Researcher: The surface this nanobody covers is a patch of strands and loops, rich in aromatic side chains, on a DNA-binding protein from the Bacteroidota/Chlorobiota group.

The target sequence is: MTIEEIQNICQQLRGVTEDIKWENHLCFNVGGKMFLVTAPDSTPATASFKVPDEIFEEVAAKKGFSPAAYLARYKWVYVDNINRLNLEEWQAYIKQSYDLIFAKLPTKIRKEISLNN

The starting nanobody is: QVQLQESGGGLVQPGGSLRLSCAASGFTFSNSIMSWVRQAPGEGREWVSGILPGLDITDYADSVKGRFTIARDNVKNTLYLLMDSLKSDDTAVYYCAKIRYLGVPDSLGNIDSWGQGTQVTVSS

Modelled complex:
Amino acid sequence: MTIEEIQNICQQLRGVTEDIKWENHLCFNVGGKMFLVTAPDSTPATASFKVPDEIFEEVAAKKGFSPAAYLARYKWVYVDNINRLNLEEWQAYIKQSYDLIFAKLPTKIRKEISLNN
Amino acid sequence: QVQLQESGGGLVQPGGSLRLSCAASGFTFSNSIMSWVRQAPGEGREWVSGILPGLDITDYADSVKGRFTIARDNVKNTLYLLMDSLKSDDTAVYYCAKIRYLGVPDSLGNIDSWGQGTQVTVSS
């Protein structure tokens, strides 16, 4: 897995933007809200993302995973190496995080993103 | 060059309060993840609290939850730790720290820069 492959996955989702936060984090946003945070300059590269409440404890207990510091109460997990997951797993987790964040956006924002191609 | 200068420590009785300050310079304070770490005599360092910039998201060690409050002032480039209901177990040198990466569970291995520390002593 590479950061470029993760970027390509995110770019297939509607209304996604990227920015650099905190000097060294490549963040992916929908409607101005983060759904994926990466540290591409970490060795190895790392990531944090949101999961559903019902699987949070299971995912956080996986090897190389933990509750994301600062964000655990929002059910974000941290993975210590982006190679803990393969391409299909990244596609599924990224889509899931995106959908969770998208669902919490104001209704006007959600409709605007859904109509924009 | 990152510079962090803690102040506001002192001697206080159990149940008392203190406010620690950390003056920051040499980096963009308003865009940095900041934390407090403490070290009791003869012990290792313990992460106490952290704050994300721009999101008003804070986090605390279980040992201080409900008693300590972390805050930041981006105009003064100053980090604060408001400590209430102090206990003898809170006796330590308190360090201001700049955090390198978000999400990392081992906060101590994730510190970019440290201050010199300020002594807090809680005794009757």

Modeller: Every structure and outcome here is predicted, and none is measured. Numbering runs sequentially along each chain, without an antibody scheme. Each design builds on the running best, and only improvements carry forward.

Researcher: In the binder's CDR3, G103 makes a backbone-to-backbone hydrogen bond with target A69. Does binding go down after G103→W?

Modeller: Yes, it is predicted to go down. Tryptophan rests against target Y78, but that bond disappears, and binder I33 leaves target Y70. The large ring probably displaces the loop.

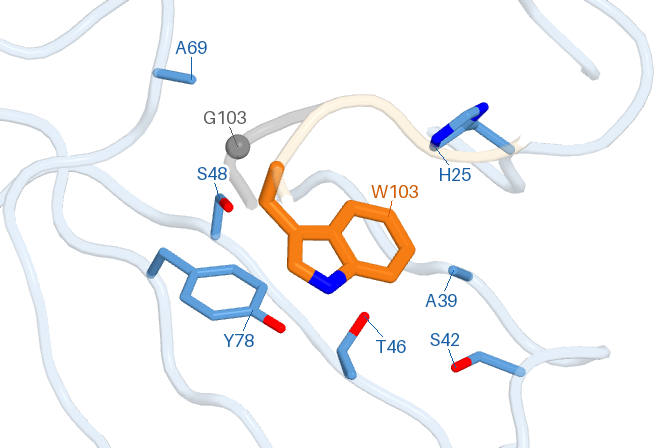
G103→W, with the old residue gray, the new one orange, and target residues including A69 and Y78 blue. In every panel, a dashed line is a polar contact in that particular model; a bond that most other predictions lack is treated as absent in the text.

Researcher: In CDR2, P53 lies against target W22. Is P53→G likely to harm binding?

Modeller: No, the prediction is a benefit, so G53 stays. Its backbone hydrogen-bonds to W22, while binder L52 gains contact with W22 and binder I57 with target L71. Removing proline's rigid ring plausibly lets the loop settle closer.

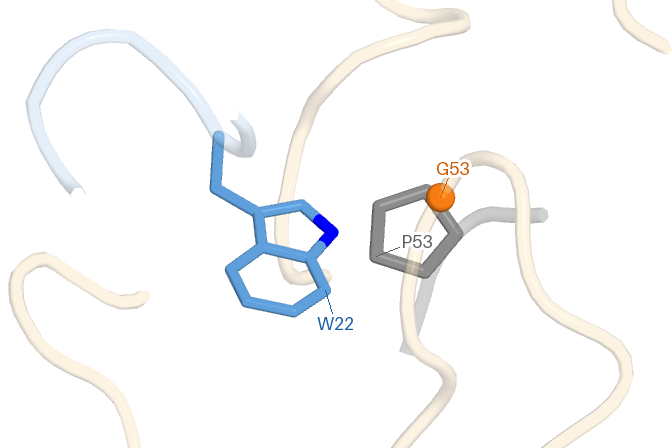
P53→G beside target W22.

Researcher: Binder G50 only grazes target Y70. Would G50→L tighten or loosen the grip?

Modeller: Loosen it, in the model. Leucine meets Y70, but binder I33 and L52 lose that ring, and I57 loses target L71. The added bulk seems to crowd out established partners.

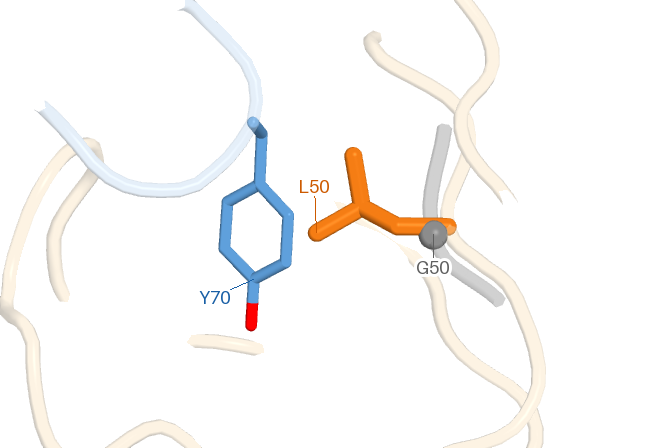
G50→L beside target Y70.

Researcher: Binder L102 sits among target W22, H25, V37 and Y70, with a backbone hydrogen bond to H25. Does binding get worse or better with L102→I?

Modeller: Neither, by prediction, so leucine stays. Isoleucine keeps W22, H25 and the bond, trading V37 and Y70 for target L71. Either hydrophobic shape apparently serves.

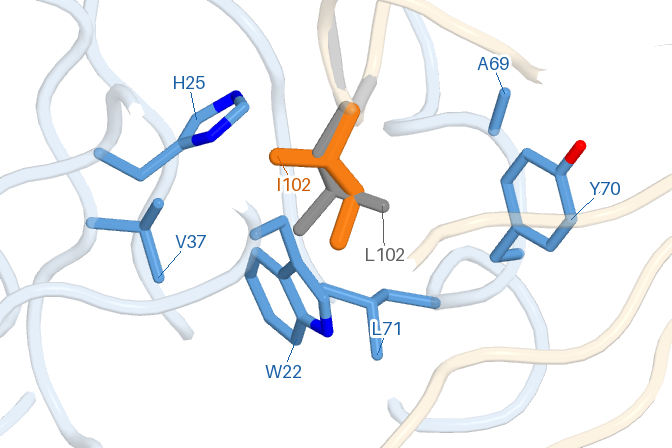
L102→I among target W22, H25, V37, Y70 and L71.

Researcher: In CDR3, I99 hardly reaches target Y70. Is the I99→V design a stronger binder than the running best?

Modeller: Yes, it is predicted to be stronger, and V99 carries forward. The smaller valine is just as marginal against Y70, so the contacts do not explain the gain.

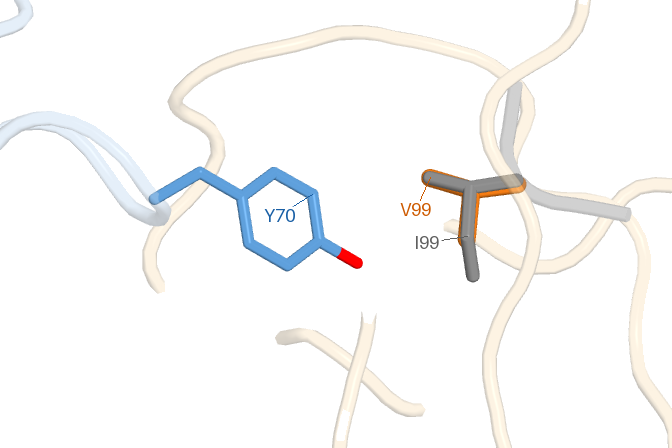
I99→V near target Y70.

Researcher: Binder V104 leans on target Y78. Does binding drop after V104→P?

Modeller: Yes, modelled binding drops. Proline keeps Y78, and binder P105 gains target A69. However, binder L102 loses target W22 and V37, and binder W47 loses target Y70. Proline's constrained backbone may shift this version of the loop.

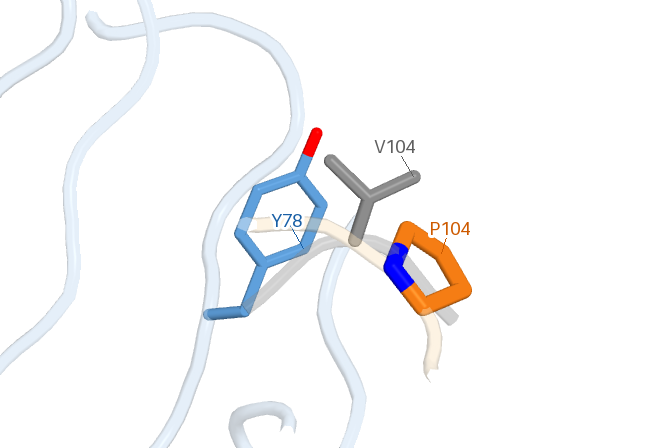
V104→P beside target Y78.

Researcher: Back at binder G103, with its backbone bond to target A69, is G103→F likely to be harmful?

Modeller: Yes, it is predicted to be very harmful. Phenylalanine keeps the bond and touches target V37, S48, A68, L71 and Y78. Yet binder W47, I57 and L102 lose target Y70, Y74 and V37, respectively. Fitting the ring in seems to unseat packing elsewhere.

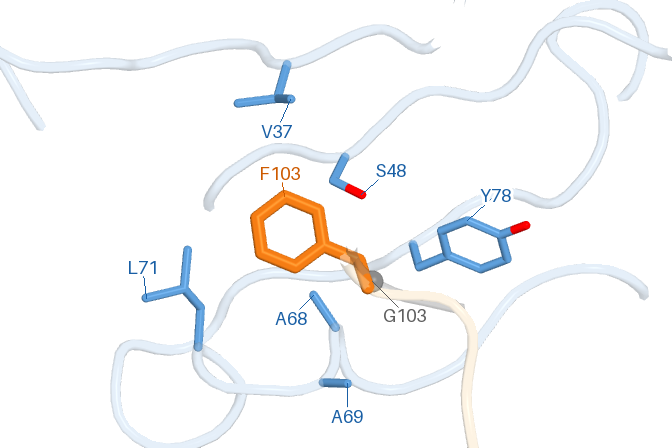
G103→F among target V37, S48, A68, A69, L71 and Y78.

Researcher: Binder G53 and G103 hydrogen-bond to target W22 and A69. Binder D59 touches target Y70 and bonds to its backbone, while V99 brushes it. Would G53→V, D59→L, V99→L and G103→Y together tighten or loosen the grip?

Modeller: Loosen it greatly, as modelled. All these hydrogen bonds go. V53 has no stable contact, L59 touches A69 and Y70, L99 stays marginal, and Y103 meets target Y78. Binder W47 and I57 also lose packing. Replacing both glycines is a plausible cause, though no substitution is isolated.

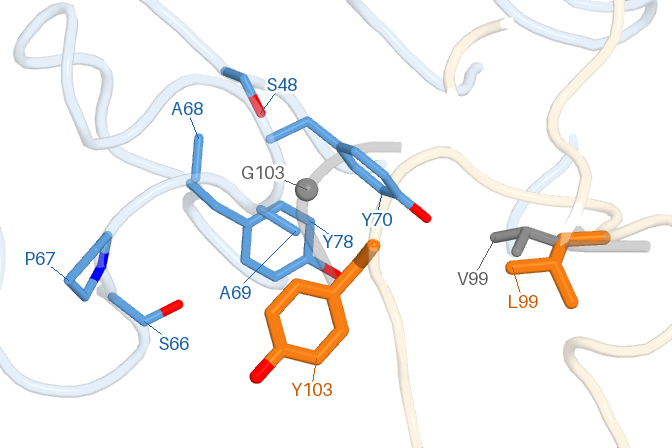
G103→Y and V99→L with target residues including A69, Y70 and Y78.

Researcher: In CDR1, T28 and S35 skim target E23 and Y70, and N31 bonds to the backbone of target W22. Binder V104 rests on target Y78. Is binding worse or better with T28→N, N31→P, S35→R and V104→A?

Modeller: Worse, the prediction says. R35 hydrogen-bonds to Y70 and A104 keeps Y78, but N28 has no lasting contact and P31 only grazes W22. Binder D59 loses its bond to Y70, and W47 and I57 lose packing. These losses may together outweigh the new bond.

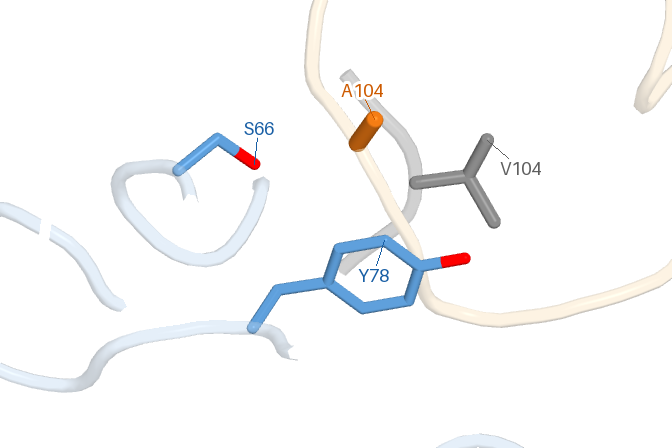
V104→A near target S66 and Y78.

Researcher: Binder G53 bonds through its backbone to target W22. Does reverting it, G53→P, give a stronger binder than the running best?

Modeller: No, a far weaker one is predicted. Proline lies against W22 without the bond. Binder S32 and P105 gain contacts, but W47, L55 and I57 lose target Y70, W22 and Y74, respectively. Proline's rigidity and missing backbone NH could both matter.

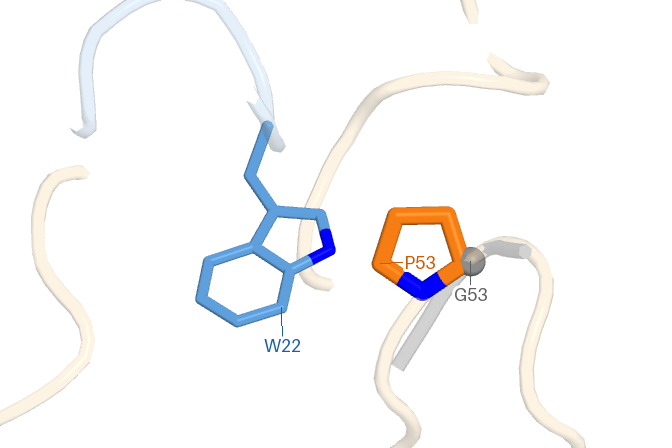
G53→P beside target W22.

Researcher: With V99 in place, binder L102 touches target W22, H25, V37, Y70 and L71. Does binding go down after L102→I now?

Modeller: No, it is computed to stay level, and leucine remains. Isoleucine holds W22, H25, L71 and the backbone bond to H25, which suggests that reaching V37 and Y70 from here is dispensable.

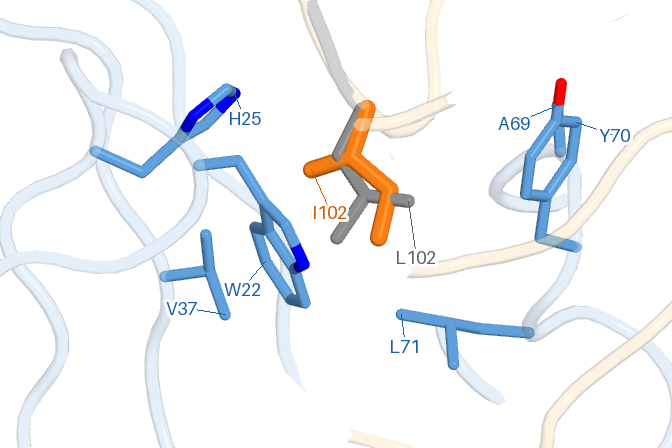
L102→I with target W22, H25, V37, Y70 and L71.

Researcher: Binder V104 still contacts target Y78. Is V104→M likely to hurt?

Modeller: No, it is predicted to be neutral, so valine stays. Methionine also rests on Y78, and its extra length apparently finds nothing more.

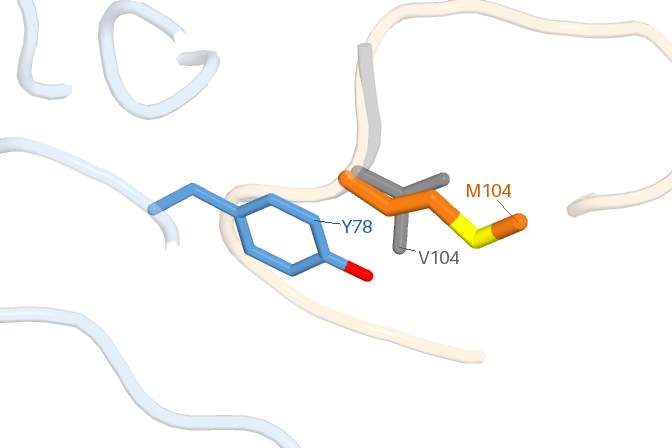
V104→M beside target Y78.

Researcher: Binder M34 and G50 skim target Y70, G53 bonds to target W22, and P105 lies on target Y78. Would M34→F, G50→Y, G53→Y and P105→Q tighten or loosen the grip?

Modeller: Loosen it sharply, by prediction. F34 has no stable contact, Y53 keeps the backbone bond, and Q105 touches target S66 and bonds to the backbone of target P67. Y50 contacts Y70 and bonds to its backbone, while binder I33, W47 and I57 lose Y70. This resembles the apparent crowding with L50, though the blame cannot be separated.

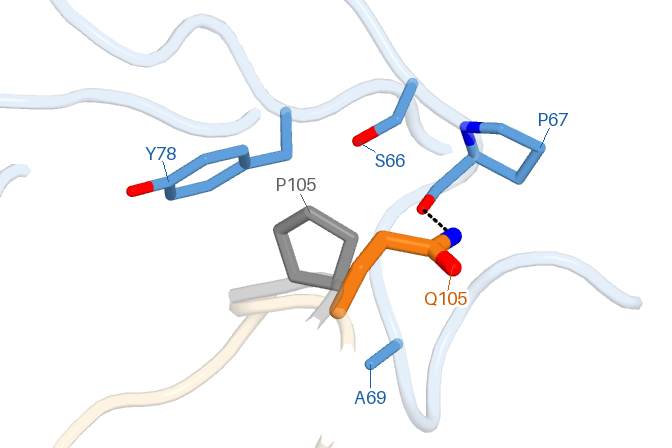
P105→Q near target S66, P67, A69 and Y78.

Researcher: Binder N31 and G53 hydrogen-bond to target W22, L52 touches target W22 and Y70, and V104 touches target Y78. Is binding worse or better with N31→I, L52→V, G53→T and V104→L?

Modeller: Far worse, in the model. I31 only brushes W22, T53 disengages, V52 keeps just W22, and L104 keeps Y78. Binder T58 loses its backbone bond to target R73, and W47 and I57 lose packing. The missing hydrogen bonds probably contribute jointly.

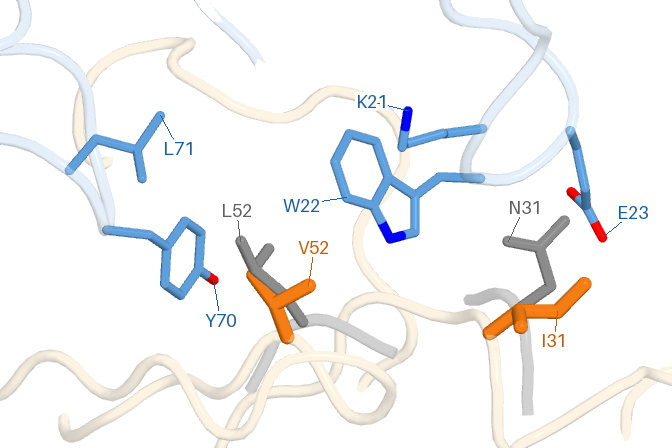
L52→V and N31→I with target residues including W22 and Y70.

Researcher: Take binder G103 again, paired with the backbone of target A69. Is the G103→L design stronger than the running best?

Modeller: No, it is predicted to be weaker. Leucine gives up the bond and meets target Y78, which binder V104 loses. Binder Y101 gains target H25, but W47 and L102 shed contacts. Aliphatic bulk seems to disturb the loop too.

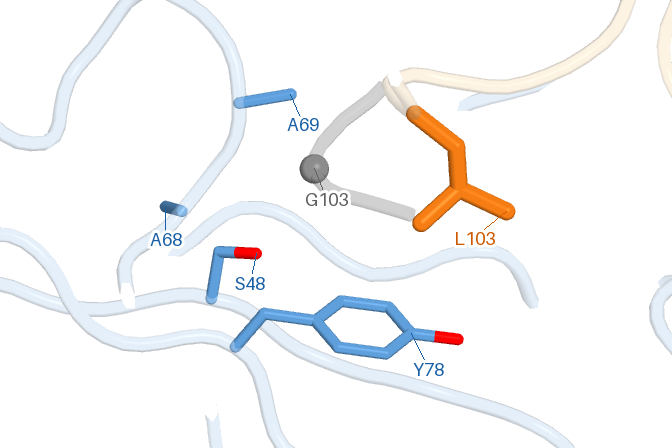
G103→L near target S48, A68, A69 and Y78.

Researcher: Binder L102 nestles among target W22, H25, V37, Y70 and L71, and V104 against target Y78. Binder D106 and G109 have no lasting contact. Does binding go down with L102→I, V104→P, D106→G and G109→S?

Modeller: No, predicted binding goes up instead, and all four carry forward. I102 touches W22 and Y70 and keeps the H25 bond, P104 holds Y78, and G106 and S109 remain unengaged. Binder L52, Y101 and P105 gain target L71, H25 and P67, respectively, though D59 loses its hydrogen bond. Alone, I102 is neutral and P104 unfavorable, so the combination may reshape CDR3 in a way that accommodates proline.

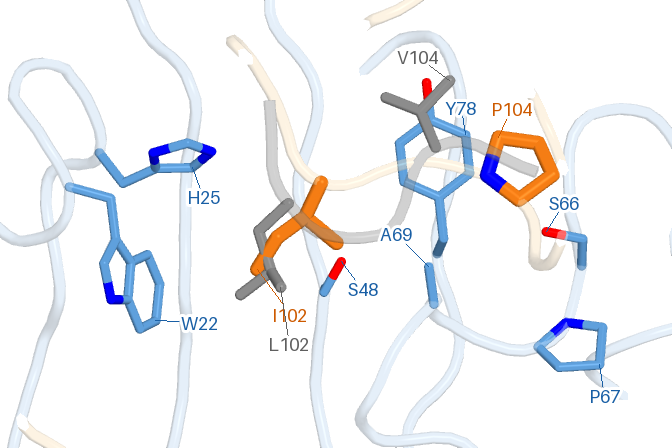
L102→I and V104→P with target residues including W22, H25 and Y78.

Researcher: Binder L52 now spans target W22, Y70 and L71. Is L52→V likely to be harmful?

Modeller: No, it is expected to be neutral, and leucine stays. Valine loses L71 but keeps both aromatic rings, which seem to be the more important partners.

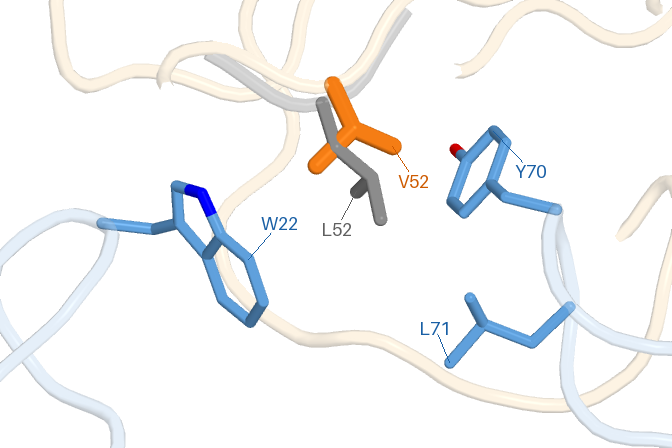
L52→V among target W22, Y70 and L71.

Researcher: Binder G103 still bonds to target A69 in this altered loop. Would G103→V tighten or loosen the grip?

Modeller: Loosen it greatly, as computed. Valine loses the bond and merely skims target A69 and Y78. Binder D59 and I102 regain contacts, but L52 and L55 lose packing, and binder D112 approaches the like-charged target E23. Branching beside the backbone probably distorts the loop.

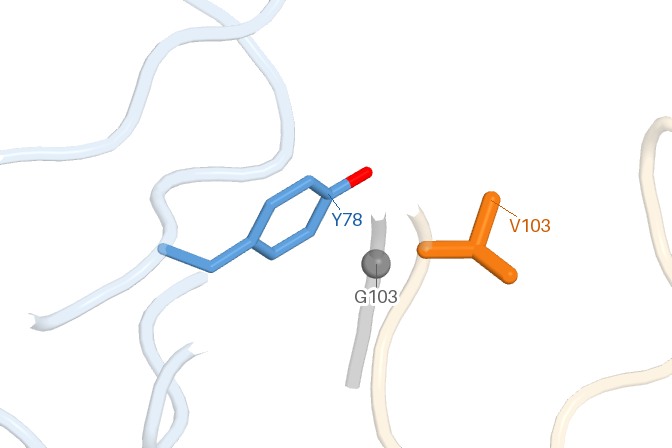
G103→V near target Y78.

Researcher: Which design is best overall?

Modeller: The one carrying P53→G, I99→V, L102→I, V104→P, D106→G and G109→S. It is predicted to bind far better than the start, with a confidently modelled interface.

Its sequence is: QVQLQESGGGLVQPGGSLRLSCAASGFTFSNSIMSWVRQAPGEGREWVSGILGGLDITDYADSVKGRFTIARDNVKNTLYLLMDSLKSDDTAVYYCAKVRYIGPPGSLSNIDSWGQGTQVTVSS

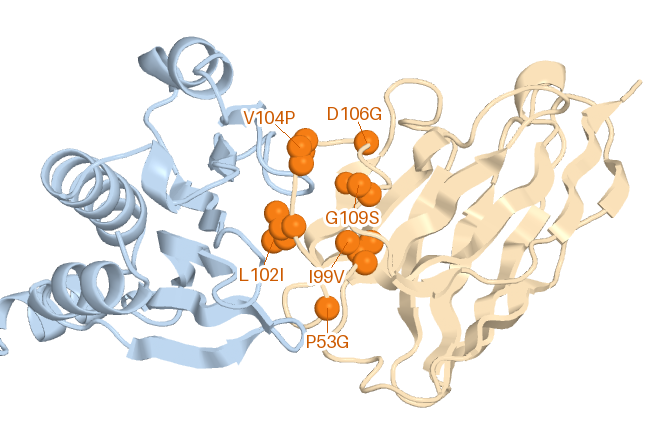
The final complex, with the target pale blue, the binder pale orange, and side chains that differ from the start as orange spheres.

Researcher: What does this target want from a binder?

Modeller: The predictions favor hydrophobic side chains around target W22 and Y70, supplied by binder I33, L55 and I57, leucine or valine at 52, and leucine or isoleucine at 102. Binder Y101 covers target N24, H25, A39 and S42. Polar support comes from binder N31 bonding to W22, a salt bridge from binder K98 to target E23, and backbone bonds at binder positions 53, 58, 100, 102 and 103.

They also favor glycine at 53 and 103, valine at 99, and a nonpolar residue at 104 against target Y78, with proline favored only alongside the other CDR3 substitutions. They disfavor bulk at 50, proline at 53 and every replacement tried at 103, where even added contacts come with lost packing elsewhere.